Scientist: The target is a Rho GTPase from Dictyostelium purpureum.

Target sequence: MSNNSDNNNNKYGDKVYYIKIVIVGDDGSGKTCLIYRLAENKFPQDYIPTIYGGYVGEFQFGPNKVQLAPWDTCGLEDQNKLRPLSYDHTNCFVLCFSISNRESFNRCLDFWYPEIQRFCPNTPIVLVGTKSDVYNNPNYVKEQLVTNSEGVEMANKIKAVQYIETSSLDNINIMKVFETASFLSIENLNSNNNKNKYNNNNKDVNMENNKRCIIN

Starting minibinder sequence: MSPRSKFEKEGVMIMLKILRENIGKKISEEKIKKELIERAKPLSEKYGIDIKDENILSFIIKVVNSLGFKGPEDDERYEEYMEKLEKVE

This is the structural model for those sequences.
């Protein structure tokens, strides 16, 4: 039996979706490890990974084509002007922080959410607390770790659809993030199409475009 | 905008042009990378910046890959992105 078979093909029906998922968060937020573990768990051996740090590329996930694009902040302030140009047509953001790094957690509200809101105000967000294995690591002071309840509160503050804790080390919830982000992307596309299809004749295509992430 | 960011912006534009010119052709990623490096030589002189710096090259390639520009069906997106890039200050 092929390991590339996906028993969830019927979950999305026969329609093929082309979706874009952008993964954001500070350097050290666990994005890179999340992406590498996802690649190990889901993509077939005949897929040739990108040669860049972190994966940026088109992936086949069941019947769907998924573009996965990781982004962090860099030390050059001017590069922050170029990064948002790549947000165009994003269907879902995955916003990561490290459970062991409170600064990365705080920047979800202080930096990443404002940037997402400015460029993509109607795009769903999945909040991800990475490195959950640290909860069971005696080398970490538990009072310094971001708690599950704090993560849930942050998700509410940034209107994230879901909060998920992952461990790339223990391979926990890696696929749940990707499956959730893909489902939200498809749900959003279907909801917008249905809503605008039955409205006024004068609102057909322009209403569809007004609900998408559009970068000026 | 700093000279490095101007270089990176123009490098993104060069790479998009290379991809557009090679729609429908069998061309490897390595050959595209070599072409980017070659076409960026005048910019390297202009800004005093080495395109082979891994951080700079990596950033240009990452931005372009994130745009999802793939082929002839993306022609209108090419012009849209070129216009947006030219407006970045």
């Amino acid at each position: 039996m092929s390991n590339n078979s996906d028993n969830n093909n019927n979950k999305y029906g026969d329609k093929v979706y082309y979706i874009k998922i952008v993964i954001v968060g500070d350097d050290g937020s666990g994005k890179t490890c999340l992406i590498y573990r996802l690649a190990e768990n889901k993509f077939p051996q005949d897929y040739i990974p990108t040669i860049y740090g972190g994966y940026v590329g088109e992936f086949q996930f069941g019947p769907n084509k998924v573009q996965l694009a990781p982004w962090d902040t860099c030390g050059l302030e001017d590069q922050n002007k170029l990064r948002p140009l790549s947000y165009d047509h994003t269907n879902c953001f995955v916003l990561c922080f490290s459970i062991s790094n409170r600064e990365s957690f705080n920047r979800c509200l202080d930096f990443w959410y404002p940037e997402i809101q400015r460029f993509c105000p109607n795009t769903p967000i999945v909040l991800v607390g990475t490195k959950s294995d640290v909860y069971n690591n005696p080398n970490y002071v538990k009072e310094q770790l971001v708690t599950n309840s704090e993560g849930v509160e942050m998700a509410n503050k940034i209107k994230a659809v879901q909060y998920i804790e992952t461990s790339s080390l223990d391979n926990i919830n890696i696929m749940k993030v990707f499956e959730t982000a893909s489902f939200l992307s498809i749900e959003n596309l279907n909801s917008n199409n249905n809503k605008n299809k039955y409205n006024n004749n004068n609102k057909d295509v322009n209403m569809e475009n007004n609900k998408r992430c559009i970068i000026n | 905008m700093s000279p490095r960011s101007k270089f990176e912006k123009e490098g993104v534009m060069i790479m998009l042009k290379i991809l557009r010119e090679n729609i429908g052709k069998k061309i490897s990623e390595e050959k595209i990378k070599k072409e980017l490096i070659e076409r960026a030589k005048p910019l390297s002189e202009k800004y005093g910046i080495d395109i082979k710096d891994e951080n700079i090259l990596s950033f240009i390639i990452k931005v372009v890959n994130s745009l999802g520009f793939k082929g002839p069906e993306d022609d209108e997106r090419y012009e849209e992105y070129m216009e947006k890039l030219e407006k970045v200050e």

Colleague: All structures and outcomes here are computed predictions, with no confirmation by experiment.

Scientist: Binder K84 forms a salt bridge with target D88 and contacts I215 and N216, while binder L85 touches target L85. Can I order K84->N with L85->F without losing binding?

Colleague: Yes, binding is predicted to improve, so this becomes the baseline. N84 keeps target I215 but gives up the salt bridge, and F85 touches target L82 as well as L85. The larger ring may cover those leucines better, though neither mutation is tested alone.

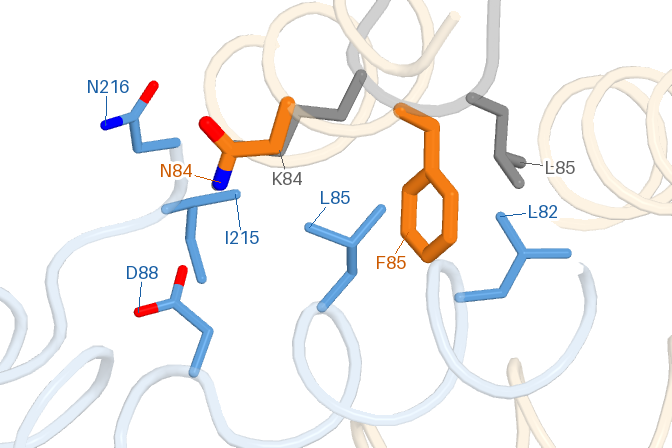
K84->N and L85->F near target L82, L85, D88 and I215, with old side chains gray, new ones orange and target residues blue. Dashes in these pictures mark polar contacts in a single prediction; only those that persist from model to model count as bonds in the text.

Scientist: Binder E8 hydrogen-bonds to target Q79, S66 bonds to target K20, Q67 and W71, and Y81 rests against target D88 and H89. Imagine the baseline with E8->R, S66->D and Y81->E. How would affinity compare?

Colleague: Predicted affinity is much lower, and no reliable binding arrangement emerges. Burying a charge beside target W71 or placing an acid near target D88 could each be costly.

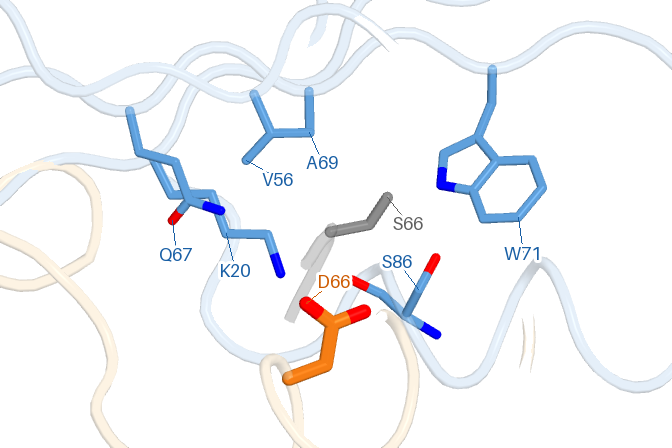
S66->D overlaid on the baseline pose, near target K20, Q67 and W71.

Scientist: Binder S58 touches target Y52, and S66 lies against target W71. Does S58->Y with S66->W impair binding?

Colleague: Yes, severely in the prediction, which leaves the binder's placement uncertain. There may be too little room for aromatic rings where these small serines sit.

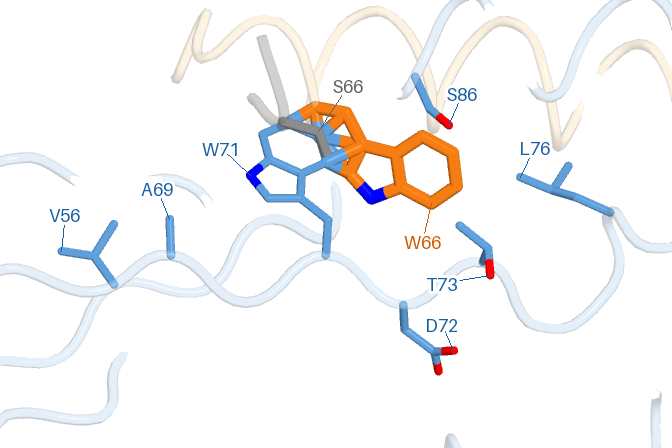
S66->W near target V56, A69, W71 and S86.

Scientist: Binder M1 touches target D78, and E54, in helix 3, grazes target Y52. Does binding get worse or better with M1->E and E54->K?

Colleague: Much worse, the prediction says. Neither new residue holds a contact, the binder shifts, and its S2 and E8 lose their hydrogen bonds to target D78 and Q79. Repulsion between E1 and target D78 is a plausible contributor.

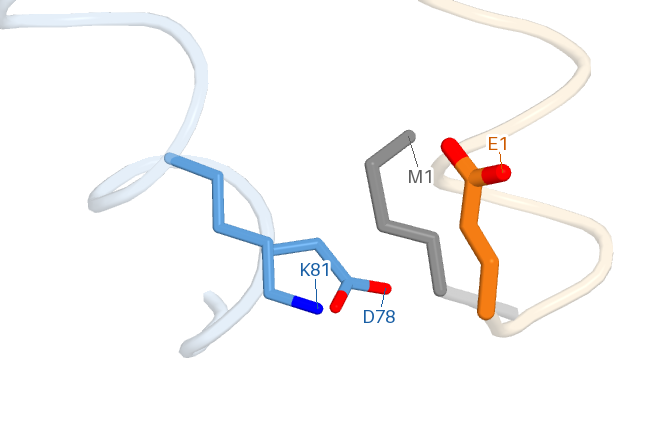
M1->E near target D78 and K81.

Scientist: Binder R77, in helix 4, leans on target H89, and the terminal E89 brushes target K81. Can I safely order R77->Q with E89->K?

Colleague: No, binding is expected to drop sharply, with no dependable docking. Q77 may lose the histidine contact, and K89 may repel target K81.

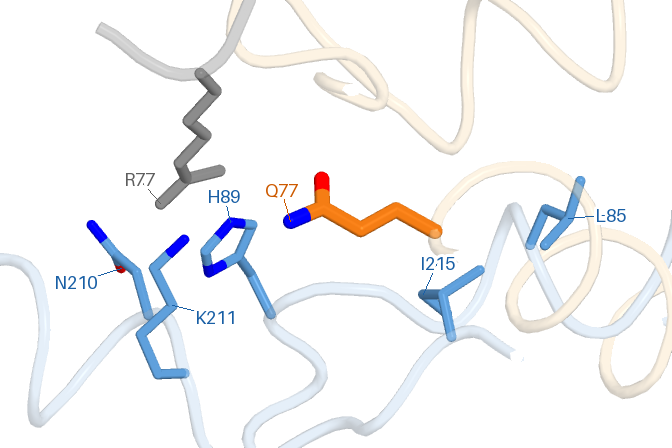
R77->Q overlaid on the baseline pose, near target L85, H89 and I215.

Scientist: In the binder's loops, M1 meets target D78 and G68 just reaches target Q67. How would affinity compare with M1->R and G68->L?

Colleague: Far lower than the baseline, as modelled, and the complex is poorly defined. Arginine might seem suited to target D78, but the loop at 68 may need glycine's backbone freedom. Either mutation could be responsible.

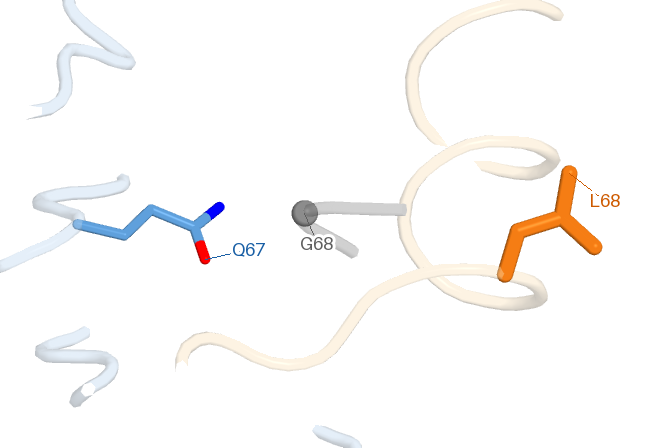
G68->L overlaid on the baseline pose, near target Q67.

Scientist: Binder K31 has no stable contact. In helix 3, N65 touches target V56 and bonds through its backbone to target Q67, while L67 touches target S86. Do K31->E, N65->A and L67->M together impair binding?

Colleague: No, they improve predicted binding and all enter the baseline. A65 keeps the backbone bond and now touches target Y52. M67 keeps target S86 and adds a backbone bond to target K20. Binder M15 and I61 also gain target Y52 and Y55, respectively. The smaller alanine may let the helix settle against these tyrosines, but the credit belongs to the set.

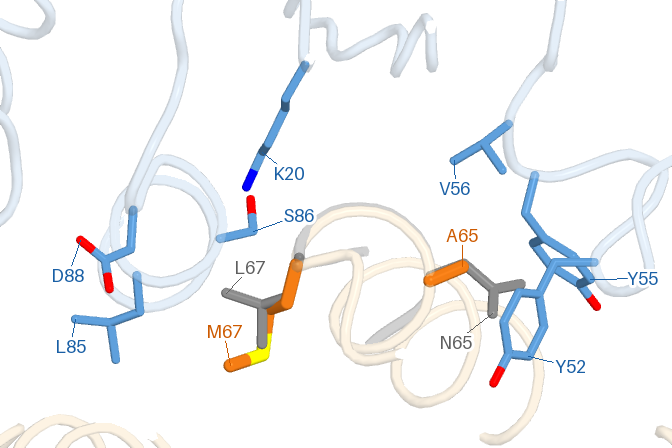
N65->A and L67->M near target K20, Y52, V56 and S86.

Scientist: Binder loop residue K52 has no lasting contact, and V88 touches target L85. Is binding worse or better with K52->E and V88->L?

Colleague: Much worse, by prediction. L88 still touches target L85, but binder K9 and F85 lose target L82, and M1 loses target D78. New polar contacts, including a salt bridge from binder E80 to target R212, apparently don't compensate. E52 stays off the interface, so the contacts don't reveal which mutation is to blame.

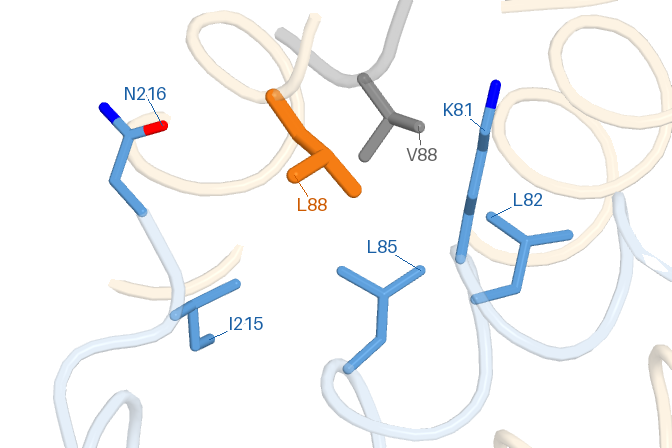
V88->L near target K81, L82 and L85.

Scientist: Binder M67 touches target S86, and the backbones of M67 and E89 bond to target K20 and K81, respectively. Can I order M67->D with E89->D without worrying about binding?

Colleague: No, a large loss is predicted, with no trustworthy bound position. Aspartate at 67 probably replaces useful nonpolar packing with a charge that is costly to shield from water.

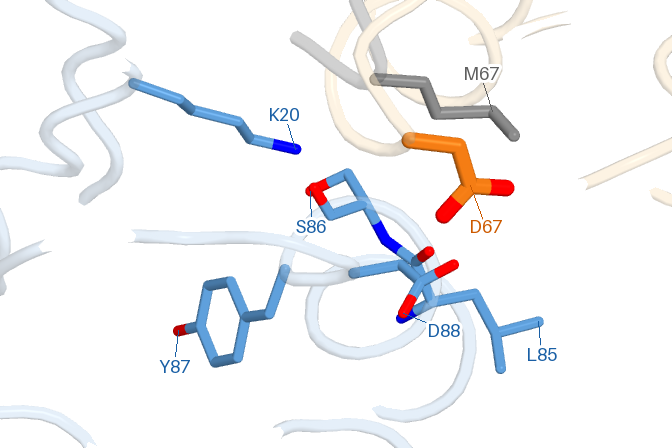
M67->D overlaid on the baseline pose, near target K20, S86 and D88.

Scientist: Binder M1 contacts target D78, and M15, in helix 1, contacts target Y52. Suppose only M1->L and M15->L change. What happens to affinity?

Colleague: It is predicted to be lower. L1 touches target D78 and K81, but L15 loses target Y52, and binder M67 and R77 lose hydrogen bonds to target K20 and H89. Branched leucine may lack methionine's reach at 15.

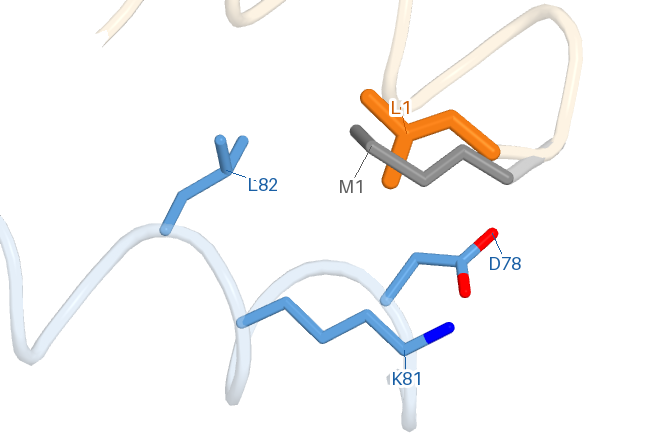
M1->L near target D78, K81 and L82.

Scientist: The backbone of binder S2 bonds to target D78. K62 lies against target Y55 and W71 and bonds to target P70's backbone, while M67 meets target K20 and S86. Do S2->A, K62->R and M67->V impair binding?

Colleague: No, predicted binding stays about level, and the baseline is unchanged. The replacements keep those contacts, perhaps because the bonds at 2 and 67 use the backbone and arginine resembles lysine in being long and positive.

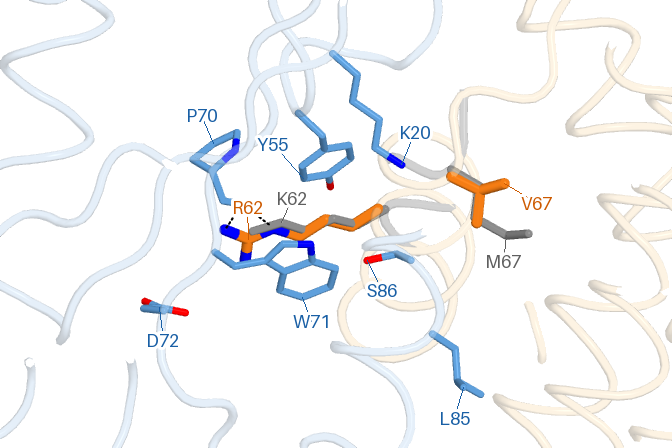
K62->R and M67->V near target K20, Y55, P70, W71 and S86.

Scientist: Binder loop residue F69 makes no consistent contact, and V88 touches target L85. Which way does binding go with F69->L and V88->L?

Colleague: It is predicted to get better, and both join the baseline. L88 now spans target K81, L82 and L85, and binder E80 gains target H89 and R212, while L69 stays off the target. Leucine may fill the patch better here. Since V88->L also appears in the much poorer variant with K52->E, the accompanying mutation seems to matter.

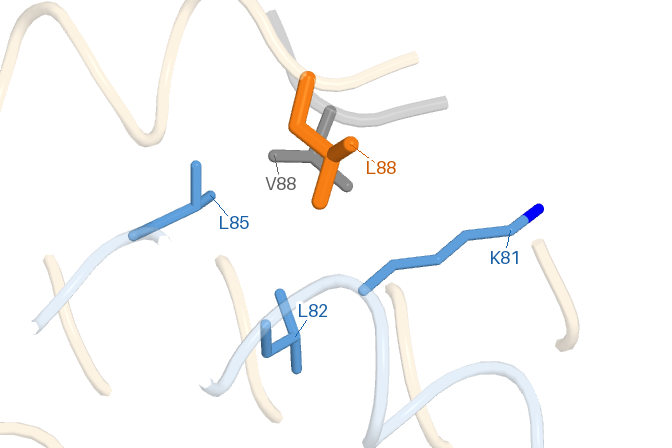
V88->L beside target K81, L82 and L85.

Scientist: Binder E8 bonds to target Q79, M67 meets target K20 and S86, and loop residue K70 touches target Y18. Can I order E8->Q, M67->V and K70->T and keep binding?

Colleague: No, computed binding falls steeply, and no clear complex forms. Valine at 67 is tolerated in an earlier combination, but that doesn't clear it here. Weakening several contacts at once may be too much.

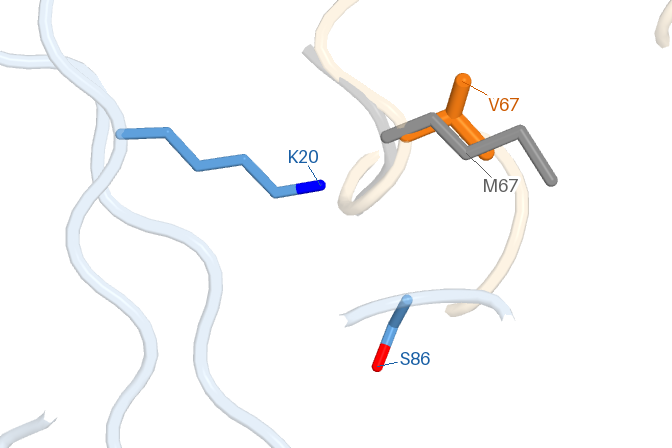
M67->V near target K20 and S86.

Scientist: In binder helix 4, E76 has no firm contact, R77 touches target H89, and E80 bonds to target H89 and R212 while sitting near target D88. Imagine E76->D, R77->Y and E80->K. How would affinity compare?

Colleague: Expected affinity is much lower, with the docking unresolved. K80 could relieve repulsion from target D88, but would probably turn the salt bridge with target R212 into a new repulsion.

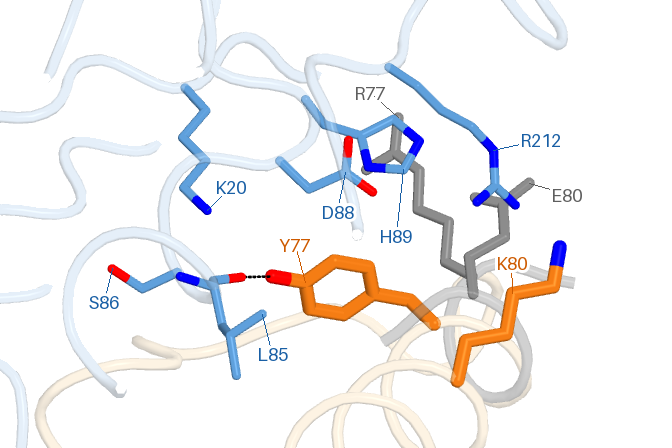
E80->K and R77->Y near target D88, H89 and R212.

Scientist: Binder K62 still contacts target Y55, P70 and W71, and M67 contacts target K20 and S86. Does K62->R with M67->V impair binding?

Colleague: Yes, predicted binding suffers greatly. R62 keeps target W71 and forms a salt bridge with target D72, but loses Y55 and P70. V67 retains only target S86, and binder I61 also loses target Y55. Arginine may be drawn away from the aromatic surface. This pair is neutral alongside S2->A on the previous baseline, so its effect appears to depend on context.

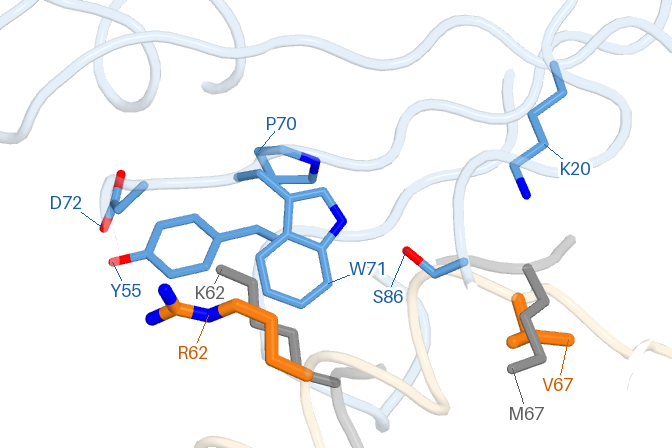
K62->R and M67->V near target Y55, P70, W71, D72 and S86.

Scientist: Binder E29, in helix 2, skims target I51, Y52 and Y55, and K62 sits against target Y55, P70 and W71. Is binding worse or better with E29->L and K62->N?

Colleague: Far worse in the prediction, with no convincing fit. Asparagine is probably too short to lie along the rings and reach target P70, although E29->L may contribute.

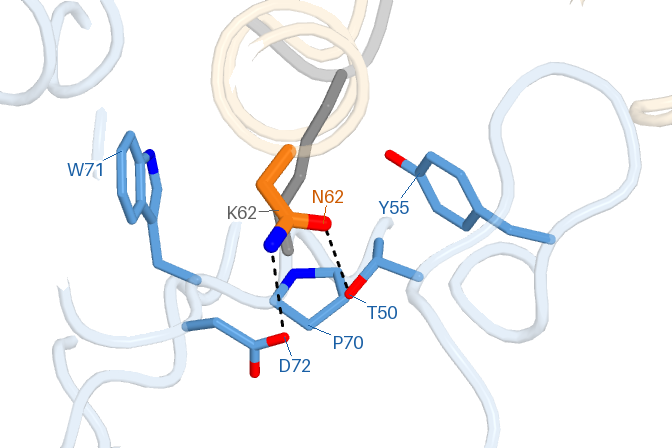
K62->N near target Y55, P70 and W71.

Scientist: Which design comes out best overall?

Colleague: The one carrying K31->E, N65->A, L67->M, F69->L, K84->N, L85->F and V88->L. Its predicted binding is far better than the starting design's, and its interface is modelled with confidence.

Final sequence: MSPRSKFEKEGVMIMLKILRENIGKKISEEEIKKELIERAKPLSEKYGIDIKDENILSFIIKVVASMGLKGPEDDERYEEYMENFEKLE

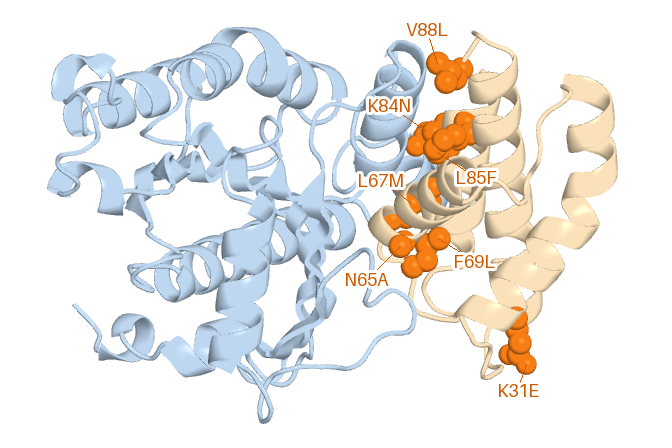
The whole final complex, with the target pale blue, the binder pale orange and side chains that differ from the start as orange spheres.

Scientist: What does this target want from a binder?

Colleague: The predictions favor a binder whose helix 3 lies closely against target Y52, Y55 and W71. That means hydrophobic F59, I61 and V63, small residues at 65 and 66, lysine at 62 reaching target P70's backbone, and methionine at 67 beside target S86. Binder M15 adds contact with target Y52.

They also favor large nonpolar side chains at binder 85 and 88, covering target L82 and L85. Around the edges, binder M1 and S2 meet target D78, E8 bonds to target Q79, R77 meets target H89, Y81 and N84 bond to target D88, and acidic E80 and E83 pair with target R212.

Because the mutations come in groups, advice on any single position is an inference. Still, the predictions argue against acids at binder 1, 66 and 67, bulk at 66 or 68, a short side chain at 62, and charge reversals around the rim. Even conservative swaps such as K62->R with M67->V are best avoided unless checked in the intended baseline.